How do you grip a sheet where greasy and charged side chains lie side by side? Our target, a phage protein, presents tryptophans among acids and arginines, so a binder meets both kinds of chemistry on one surface.

Here is the target: MKNFNKEVFDVLRTDAIIKTELGGEFIYQFVKGNDKTDIWITFSELNRSPGVYAENEEKTSNVMYQVDIWSMSPIKTQLKSAVQAAMKKLSFQRISTFPDYEMDTKIYRYGFRFLTEIMN

And here is our starting minibinder: MDYSELTPEERDAIERLAERLLERFKGKLDGYQRFSLRMYVPNYYHIYIRAGISEERLFERLAQIMEEEVKR

Predicted starting complex, target first:
């Protein structure tokens, strides 16, 4: 079964706007690495669910990714738009967003859930 | 995946925290929400514990986040 971890990593890492706004290639699967940066992106595939069935067989799957922007300062709209545009190149549609501010740590988070349907 | 920056003790704490949260929300989360919880725990552990904030405060914040997820 195909996952998109490499594709998501590469599309986020190679986007010129994302790279400029992050000041580097601070893209991590699951959890932030040890780089000293004030702004970074994490991504993870959420559980895959069955899509379309035909003749008692699953013919497609729903694939969902969560992508979170983490920042010590307010997250710019240009960066949010660039993440959405990058994921759209892989045919992922944004289905929800999760803006948060973590008062205890003073870190902003902007989360996305992206969905696509693939043939099995 | 950069879990290598966490000690074995930190990894164990992350797993225990995740299980504690899953028990708190037993029967209330769908599969996506359970996986999201397991993804949130190590990321919030990183930003909370490394900032010197207690594990109990971290648990409280994650529980609040998951309560908001359930409402969506």
């Amino acid at each position: 079964m195909k996952n998109f971890n490499k594709e998501v990593f590469d599309v986020l890492r190679t986007d010129a706007i994302i790279k400029t706004e992050l000041g580097g290639e601070f893209i991590y699967q699951f959890v932030k690495g040890n780089d000293k940066t004030d702004i970074w992106i994490t991504f993870s595939e959420l559980n895959r669910s069955p899509g379309v069935y035909a003749e008692n067989e699953e013919k497609t799957s729903n694939v969902m990714y969560q992508v979170d922007i983490w920042s010590m300062s307010p997250i710019k709209t240009q960066l949010k738009s660039a993440v959405q545009a990058a994921m759209k190149k892989l045919s992922f549609q944004r289905i929800s967003t999760f803006p948060d501010y973590e008062m205890d740590t003073k870190i902003y988070r902007y989360g996305f859930r992206f969905l696509t349907e693939i043939m099995n | 995946m950069d879990y290598s920056e966490l000690t074995p003790e930190e990894r164990d704490a992350i797993e225990r925290l995740a299980e504690r949260l899953l028990e708190r929300f037993k029967g209330k989360l769908d599969g996506y929400q359970r996986f999201s919880l397991r993804m949130y725990v190590p990321n919030y552990y990183h930003i909370y514990i490394r900032a010197g904030i207690s594990e109990e405060r971290l648990f409280e914040r994650l529980a609040q986040i998951m309560e908001e997820e359930v409402k969506r």

The structures and outcomes I describe are all computed, and none is confirmed by experiment. Swaps are always in the binder, and the residues they touch are the target's. Each design faces the baseline, the best so far.

We begin with Asp2 to Met, Glu5 to Asp, Asn43 to Asp and Tyr44 to Ala. Asn43 hydrogen-bonds to the target's Phe30 backbone, and Tyr44 rests on Trp70. Relative to the baseline, this design is predicted to bind worse. It has no reliable pose. Aspartate cannot donate asparagine's hydrogen bond and alanine covers little, so either could contribute.

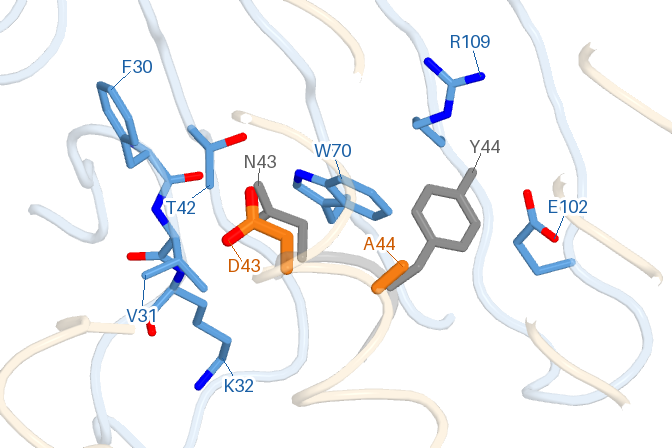
Asn43 to Asp and Tyr44 to Ala overlaid on the baseline pose, with old side chains gray, new ones orange, and target residues, including Phe30 and Trp70, blue. Throughout, dashed lines are the polar contacts of just the one model drawn; some don't hold up in repeat predictions, and the text doesn't count them.

Next come Met39 to Ile, Tyr44 to His and Ile47 to Leu. The originals touch target Gln66, Trp70 and the Trp40, Trp70 and Ile107 cluster, respectively. Introduced into the baseline, these swaps produce a predicted gain in binding, and we keep them. Ile39 also reaches target Ser44, His44 stays on Trp70, and Leu47 holds the cluster. Better fit may outweigh tyrosine's lost hydrogen bonds.

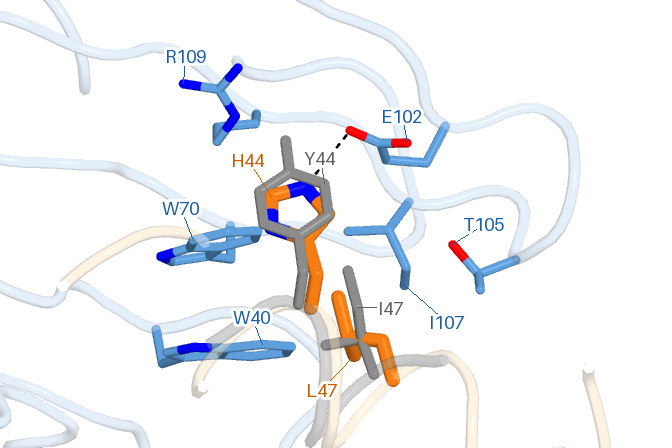
Ile47 to Leu and Tyr44 to His beside target Trp40, Trp70 and Ile107.

Now take Met1 to Lys, Ile65 to Asn and Glu69 to Lys. Only Glu69 makes substantial contact, lying on target Phe98 and forming a salt bridge with Arg113. Predicted affinity falls far below the baseline. The binder's placement becomes uncertain, plausibly because lysine would repel that arginine.

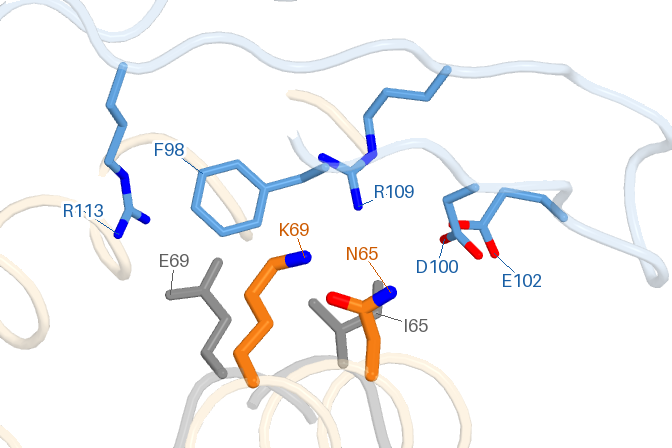
Glu69 to Lys and Ile65 to Asn, overlaid near target Phe98, Asp100 and Arg113.

Consider Glu5 to Arg, Asn43 to Ser, Tyr48 to Ser and Glu69 to Phe. Their polar partners on the target include Asn34, the Phe30 backbone, Asp104 and Arg113, in that order. If these swaps are made, binding is expected to be much poorer. No dependable pose emerges, and I suspect too many polar links go at once.

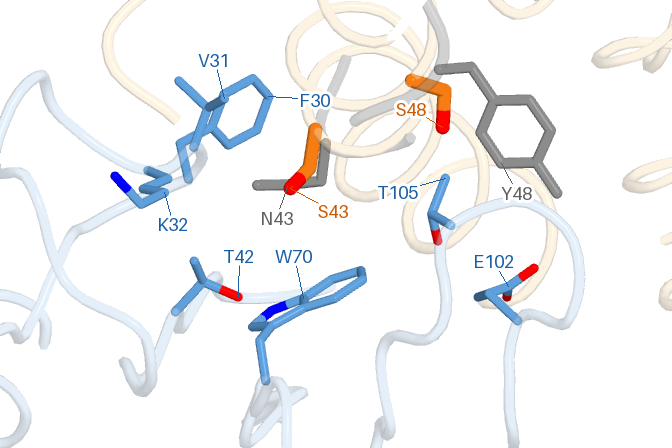
Asn43 to Ser and Tyr48 to Ser, overlaid near target Phe30, Trp70 and Glu102.

The next design combines Ile39 to Met, Leu47 to Pro, Arg57 to Lys and Glu69 to Asn. Leu47 covers the target's tryptophans, while Arg57 and Glu69 pair with its Asp104 and Arg113. Against the baseline, its predicted binding is weaker. The pose is unresolved, but proline may disturb the binder's second helix, and asparagine cannot form a salt bridge.

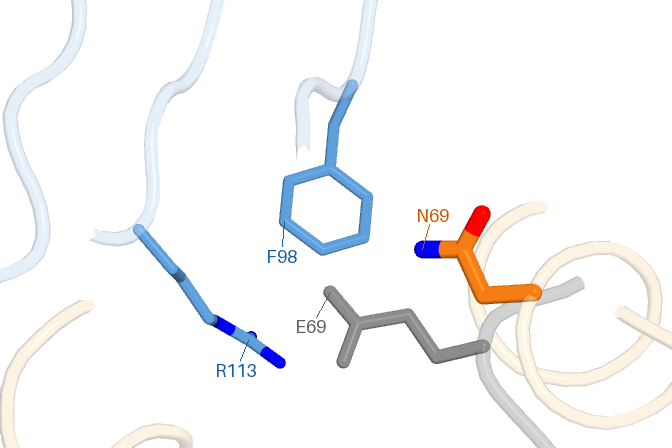
Glu69 to Asn, overlaid near target Phe98 and Arg113.

What about Glu5 to Asn with Gln64 to Glu? Glu5 hydrogen-bonds to target Asn34, and Gln64 has no lasting partner. Together they produce a computed gain, and both carry forward. Asn5 only grazes Asn34 and Glu64 still has no partner, so the contacts don't explain it.

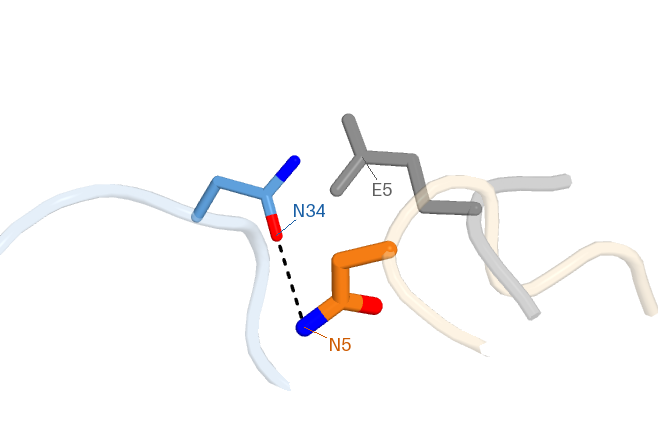
Glu5 to Asn beside target Asn34.

Now come Tyr40 to His, His44 to Leu and Tyr48 to Phe. The originals hydrogen-bond to target Gln66, Glu102 and Asp104, respectively. Modelled affinity drops sharply from the baseline, with no trustworthy pose. Leucine and phenylalanine lack polar groups, which could leave the two target acids unsatisfied.

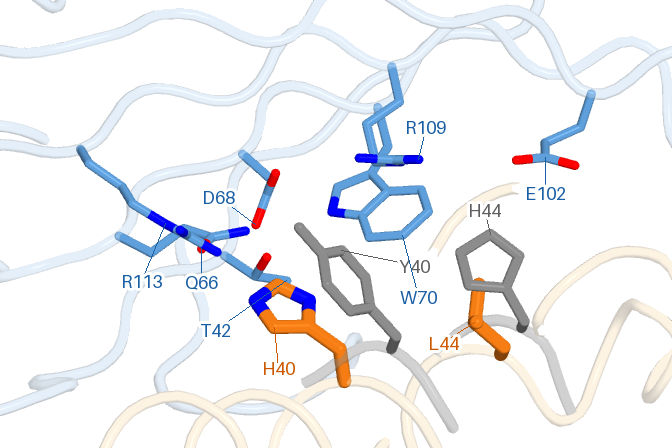
Tyr40 to His and His44 to Leu, overlaid near target Gln66, Trp70 and Glu102.

Try His44 to Asn with Ala51 to Asp. His44 lies against target Trp70 and Glu102, while Ala51 makes no regular contact. With these swaps, binding is expected to be poorer. The binder docks differently, with Asn44 against target Phe30 and hydrogen-bonded to Ser44. Perhaps a ring on Trp70 helps set the orientation.

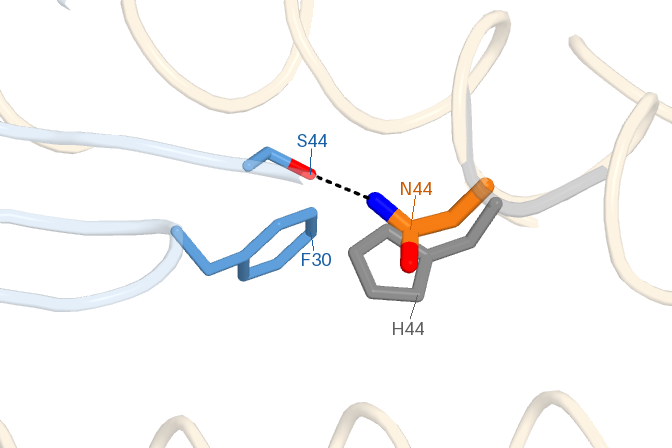
His44 to Asn near target Phe30 and Ser44, with the old binder laid onto the new pose.

Here is a single swap, Pro42 to Ala, at a residue that just brushes target Val31. Relative to the baseline, it is predicted to bind far worse, and no clear pose remains. So light a contact doesn't explain that; with its present neighbors, proline may help shape the helix beside the binder's Asn43.

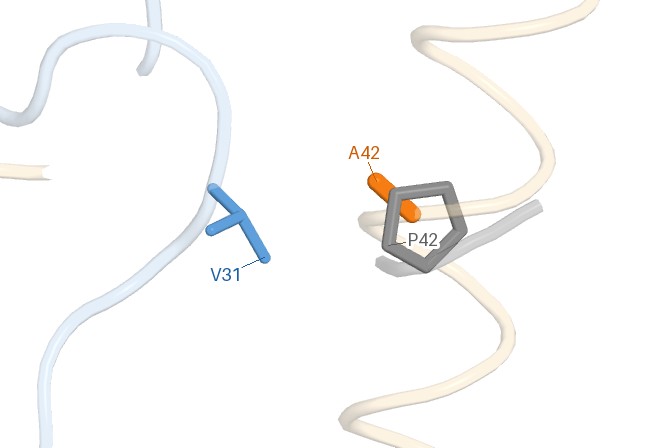
Pro42 to Ala beside target Val31.

Next are Tyr32 to Arg, Phe35 to Leu, Leu47 to Met and Tyr48 to Phe. The first two sit on target Leu46, Leu47 covers the tryptophans, and Tyr48 hydrogen-bonds to Asp104. Introduced together, they produce a predicted loss. Arg32 hardly reaches the target, Met47 misses Trp40, and Phe48 packs without the hydrogen bond. Any of these could matter.

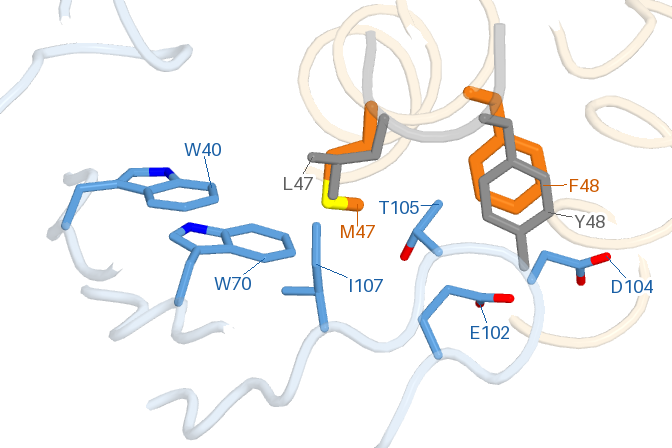
Leu47 to Met and Tyr48 to Phe beside target Trp40, Trp70 and Asp104.

Ser36 to Ala changes a residue that skims target Leu46 and Arg113. Computed affinity rises above the baseline, so alanine stays. Its own contacts are faint, but the binder's Tyr40 now leans on Gln66 and hydrogen-bonds to Arg113. Alanine favors helices and may help that neighbor settle.

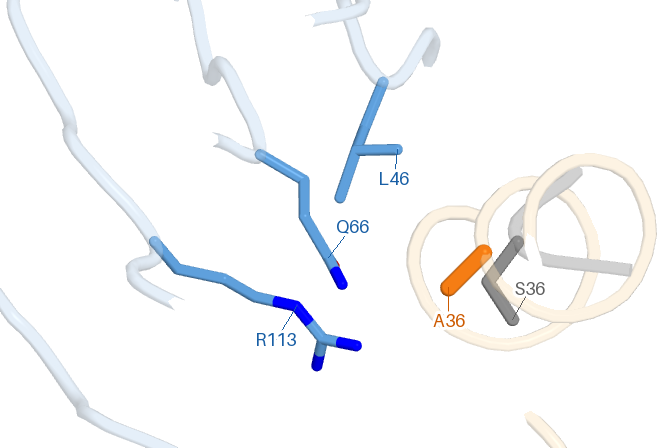
Ser36 to Ala beside target Leu46, Gln66 and Arg113.

Now consider Tyr3 to Phe, Phe35 to Tyr, Tyr48 to Phe and Glu69 to Gln. Their target partners include Phe30, Leu46, Asp104 and Arg113, respectively. If we make these swaps, binding is expected to be much weaker. The binder cannot be placed reliably. Though the shapes change little, losing Tyr48's hydroxyl and Glu69's charge may be costly.

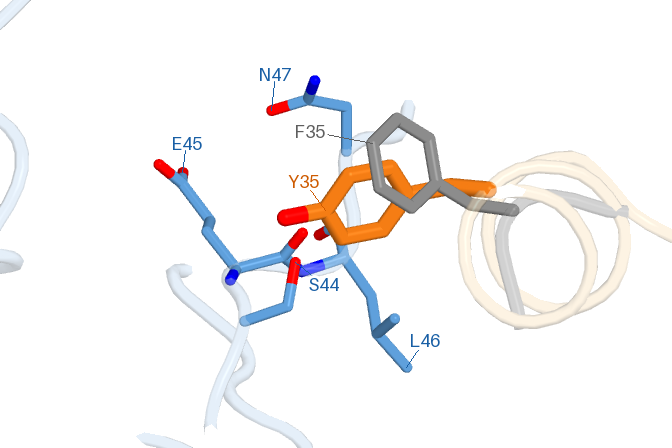
Phe35 to Tyr, overlaid near target Leu46 and Asn47.

Then we have Phe35 to Glu and Glu69 to Tyr. Phe35 covers target Leu46 and Asn47, and Glu69 pairs with Arg113. Compared with the baseline, this design is predicted to bind far worse. Both newcomers still pack, but Glu35 puts a charge against leucine, and Tyr69 touches target Phe98 without the salt bridge. Both look like chemical mismatches.

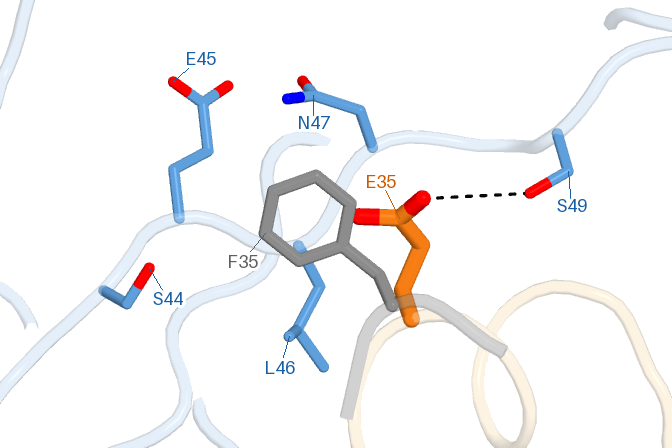
Phe35 to Glu beside target Glu45, Leu46 and Asn47.

Take Glu19 to Lys, Arg34 to Val and Phe35 to Met. Only Phe35 steadily touches the target, at Leu46 and Asn47. Added to the baseline, they produce a modelled gain, and all three stay. Met35 spans target Phe30 and Leu46. A flexible, greasy chain may suit that gap, though the other swaps could contribute indirectly.

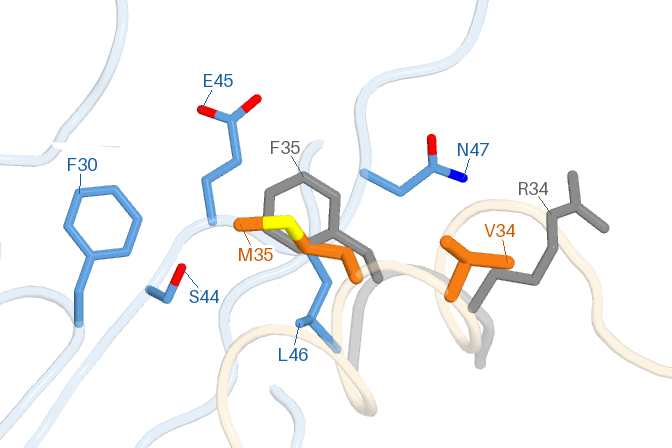
Phe35 to Met and Arg34 to Val, with target Phe30 and Leu46.

Now for Tyr40 to Glu, Ile53 to Phe and Arg61 to Val. Tyr40 hydrogen-bonds to target Gln66, Ile53 rests against Asp104, and Arg61 forms salt bridges with Asp100 and Glu102. Predicted affinity sinks far below the baseline, and the pose is uncertain. Valine cannot replace those bridges, and Glu40 would sit near target Asp68, so this acidic surface may repel a more negative binder.

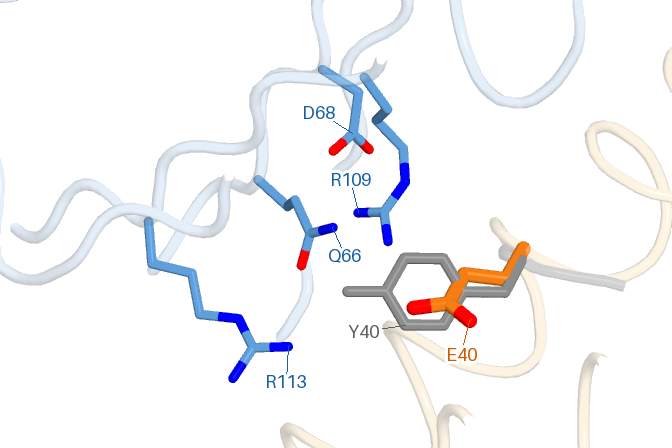
Tyr40 to Glu, overlaid near target Gln66, Asp68, Arg109 and Arg113.

Next is Asn43 to Met with Leu47 to Met. Asn43 hydrogen-bonds to the target backbone at Phe30 and Lys32, and Leu47 sits on both tryptophans. If both swaps are made, binding is expected to be much poorer. Both methionines touch Trp70, but the backbone bonds and the packing of position 47 on Trp40 disappear, suggesting that greasiness cannot replace a specific fit.

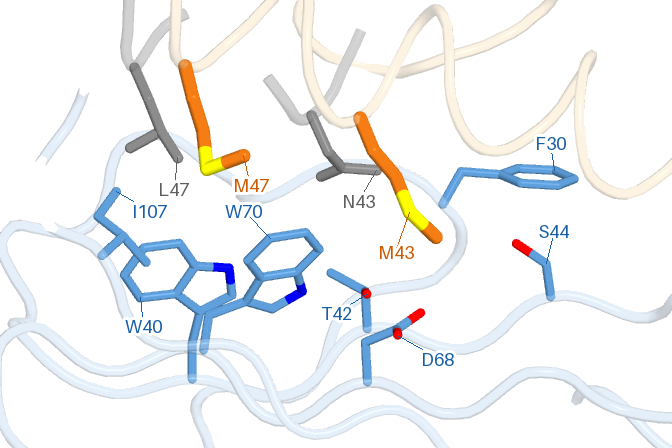
Asn43 to Met and Leu47 to Met beside target Phe30, Trp40 and Trp70.

Consider Asp30 to Ala, Arg38 to Tyr, Pro42 to Ala and His46 to Val. The first two have no lasting partner, Pro42 now rests on target Val31, and His46 grazes Val31 and Lys32. Relative to the baseline, this design is predicted to bind better, and we keep all four swaps. Tyr38, Ala42 and the neighboring Ile39 gather around target Phe30, while Ala42 still meets Val31. Remember that Pro42 to Ala alone brought a large predicted loss. Its effect seems to depend on its neighbors, and the new packing around Phe30 may compensate, though we cannot credit any one swap.

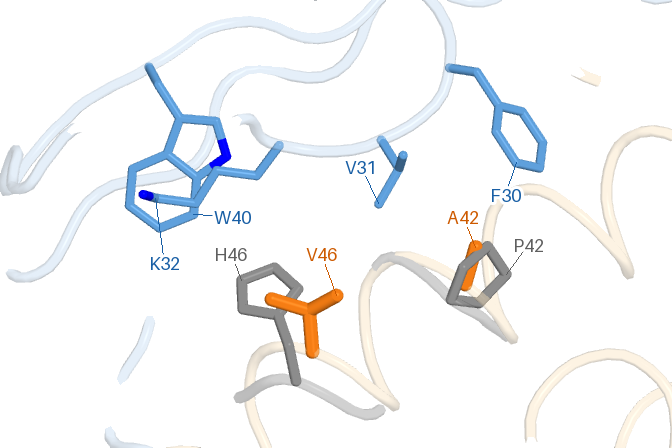
Pro42 to Ala and His46 to Val beside target Phe30, Val31 and Lys32.

That design is our best overall, with a confidently modelled interface and predicted binding far better than the start's.

Here is its sequence: MDYSNLTPEERDAIERLAKRLLERFKGKLAGYQVMALYIYVANHYVLYIRAGISEERLFERLAEIMEEEVKR

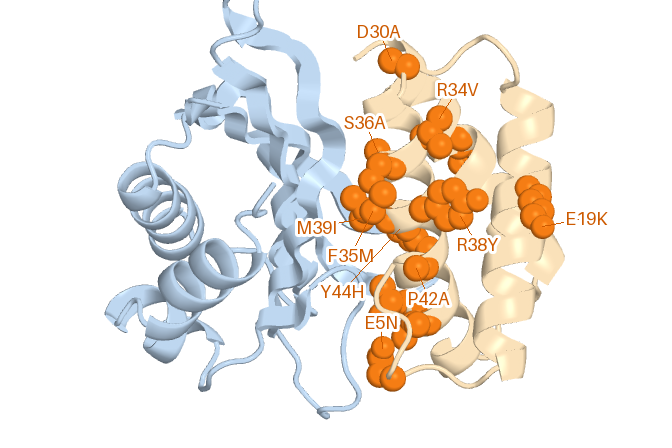
The whole final complex, with the target pale blue, the binder pale orange, and side chains that differ from the start as orange spheres.

So what does this target want? The predictions favor a second helix that matches the surface patch by patch. On the greasy side, that means Leu47 across target Trp40, Trp70 and Ile107, Tyr32 and Met35 over target Leu46, and Met35, Tyr38, Ile39 and Ala42 around target Phe30. At binder position 36 they prefer alanine to serine, the only gain traced to a single swap.

On the polar side, they favor Asn43's amide against the target backbone, a polar ring such as His44 by target Trp70 and Glu102, and tyrosines at 40 and 48 to hydrogen-bond with target Gln66 and Asp104. The third helix supplies complementary charges: Arg57 and Arg61 for the target's acids, and Glu69 for its Arg113.

The predictions argue against a charge at binder position 35, proline or methionine at 47, and removing Pro42 on its own. Every design that replaces Tyr40, Asn43, Tyr48 or Glu69 also loses predicted affinity, though always alongside other swaps. What they favor, then, is keeping those polar partners while adding packing around them.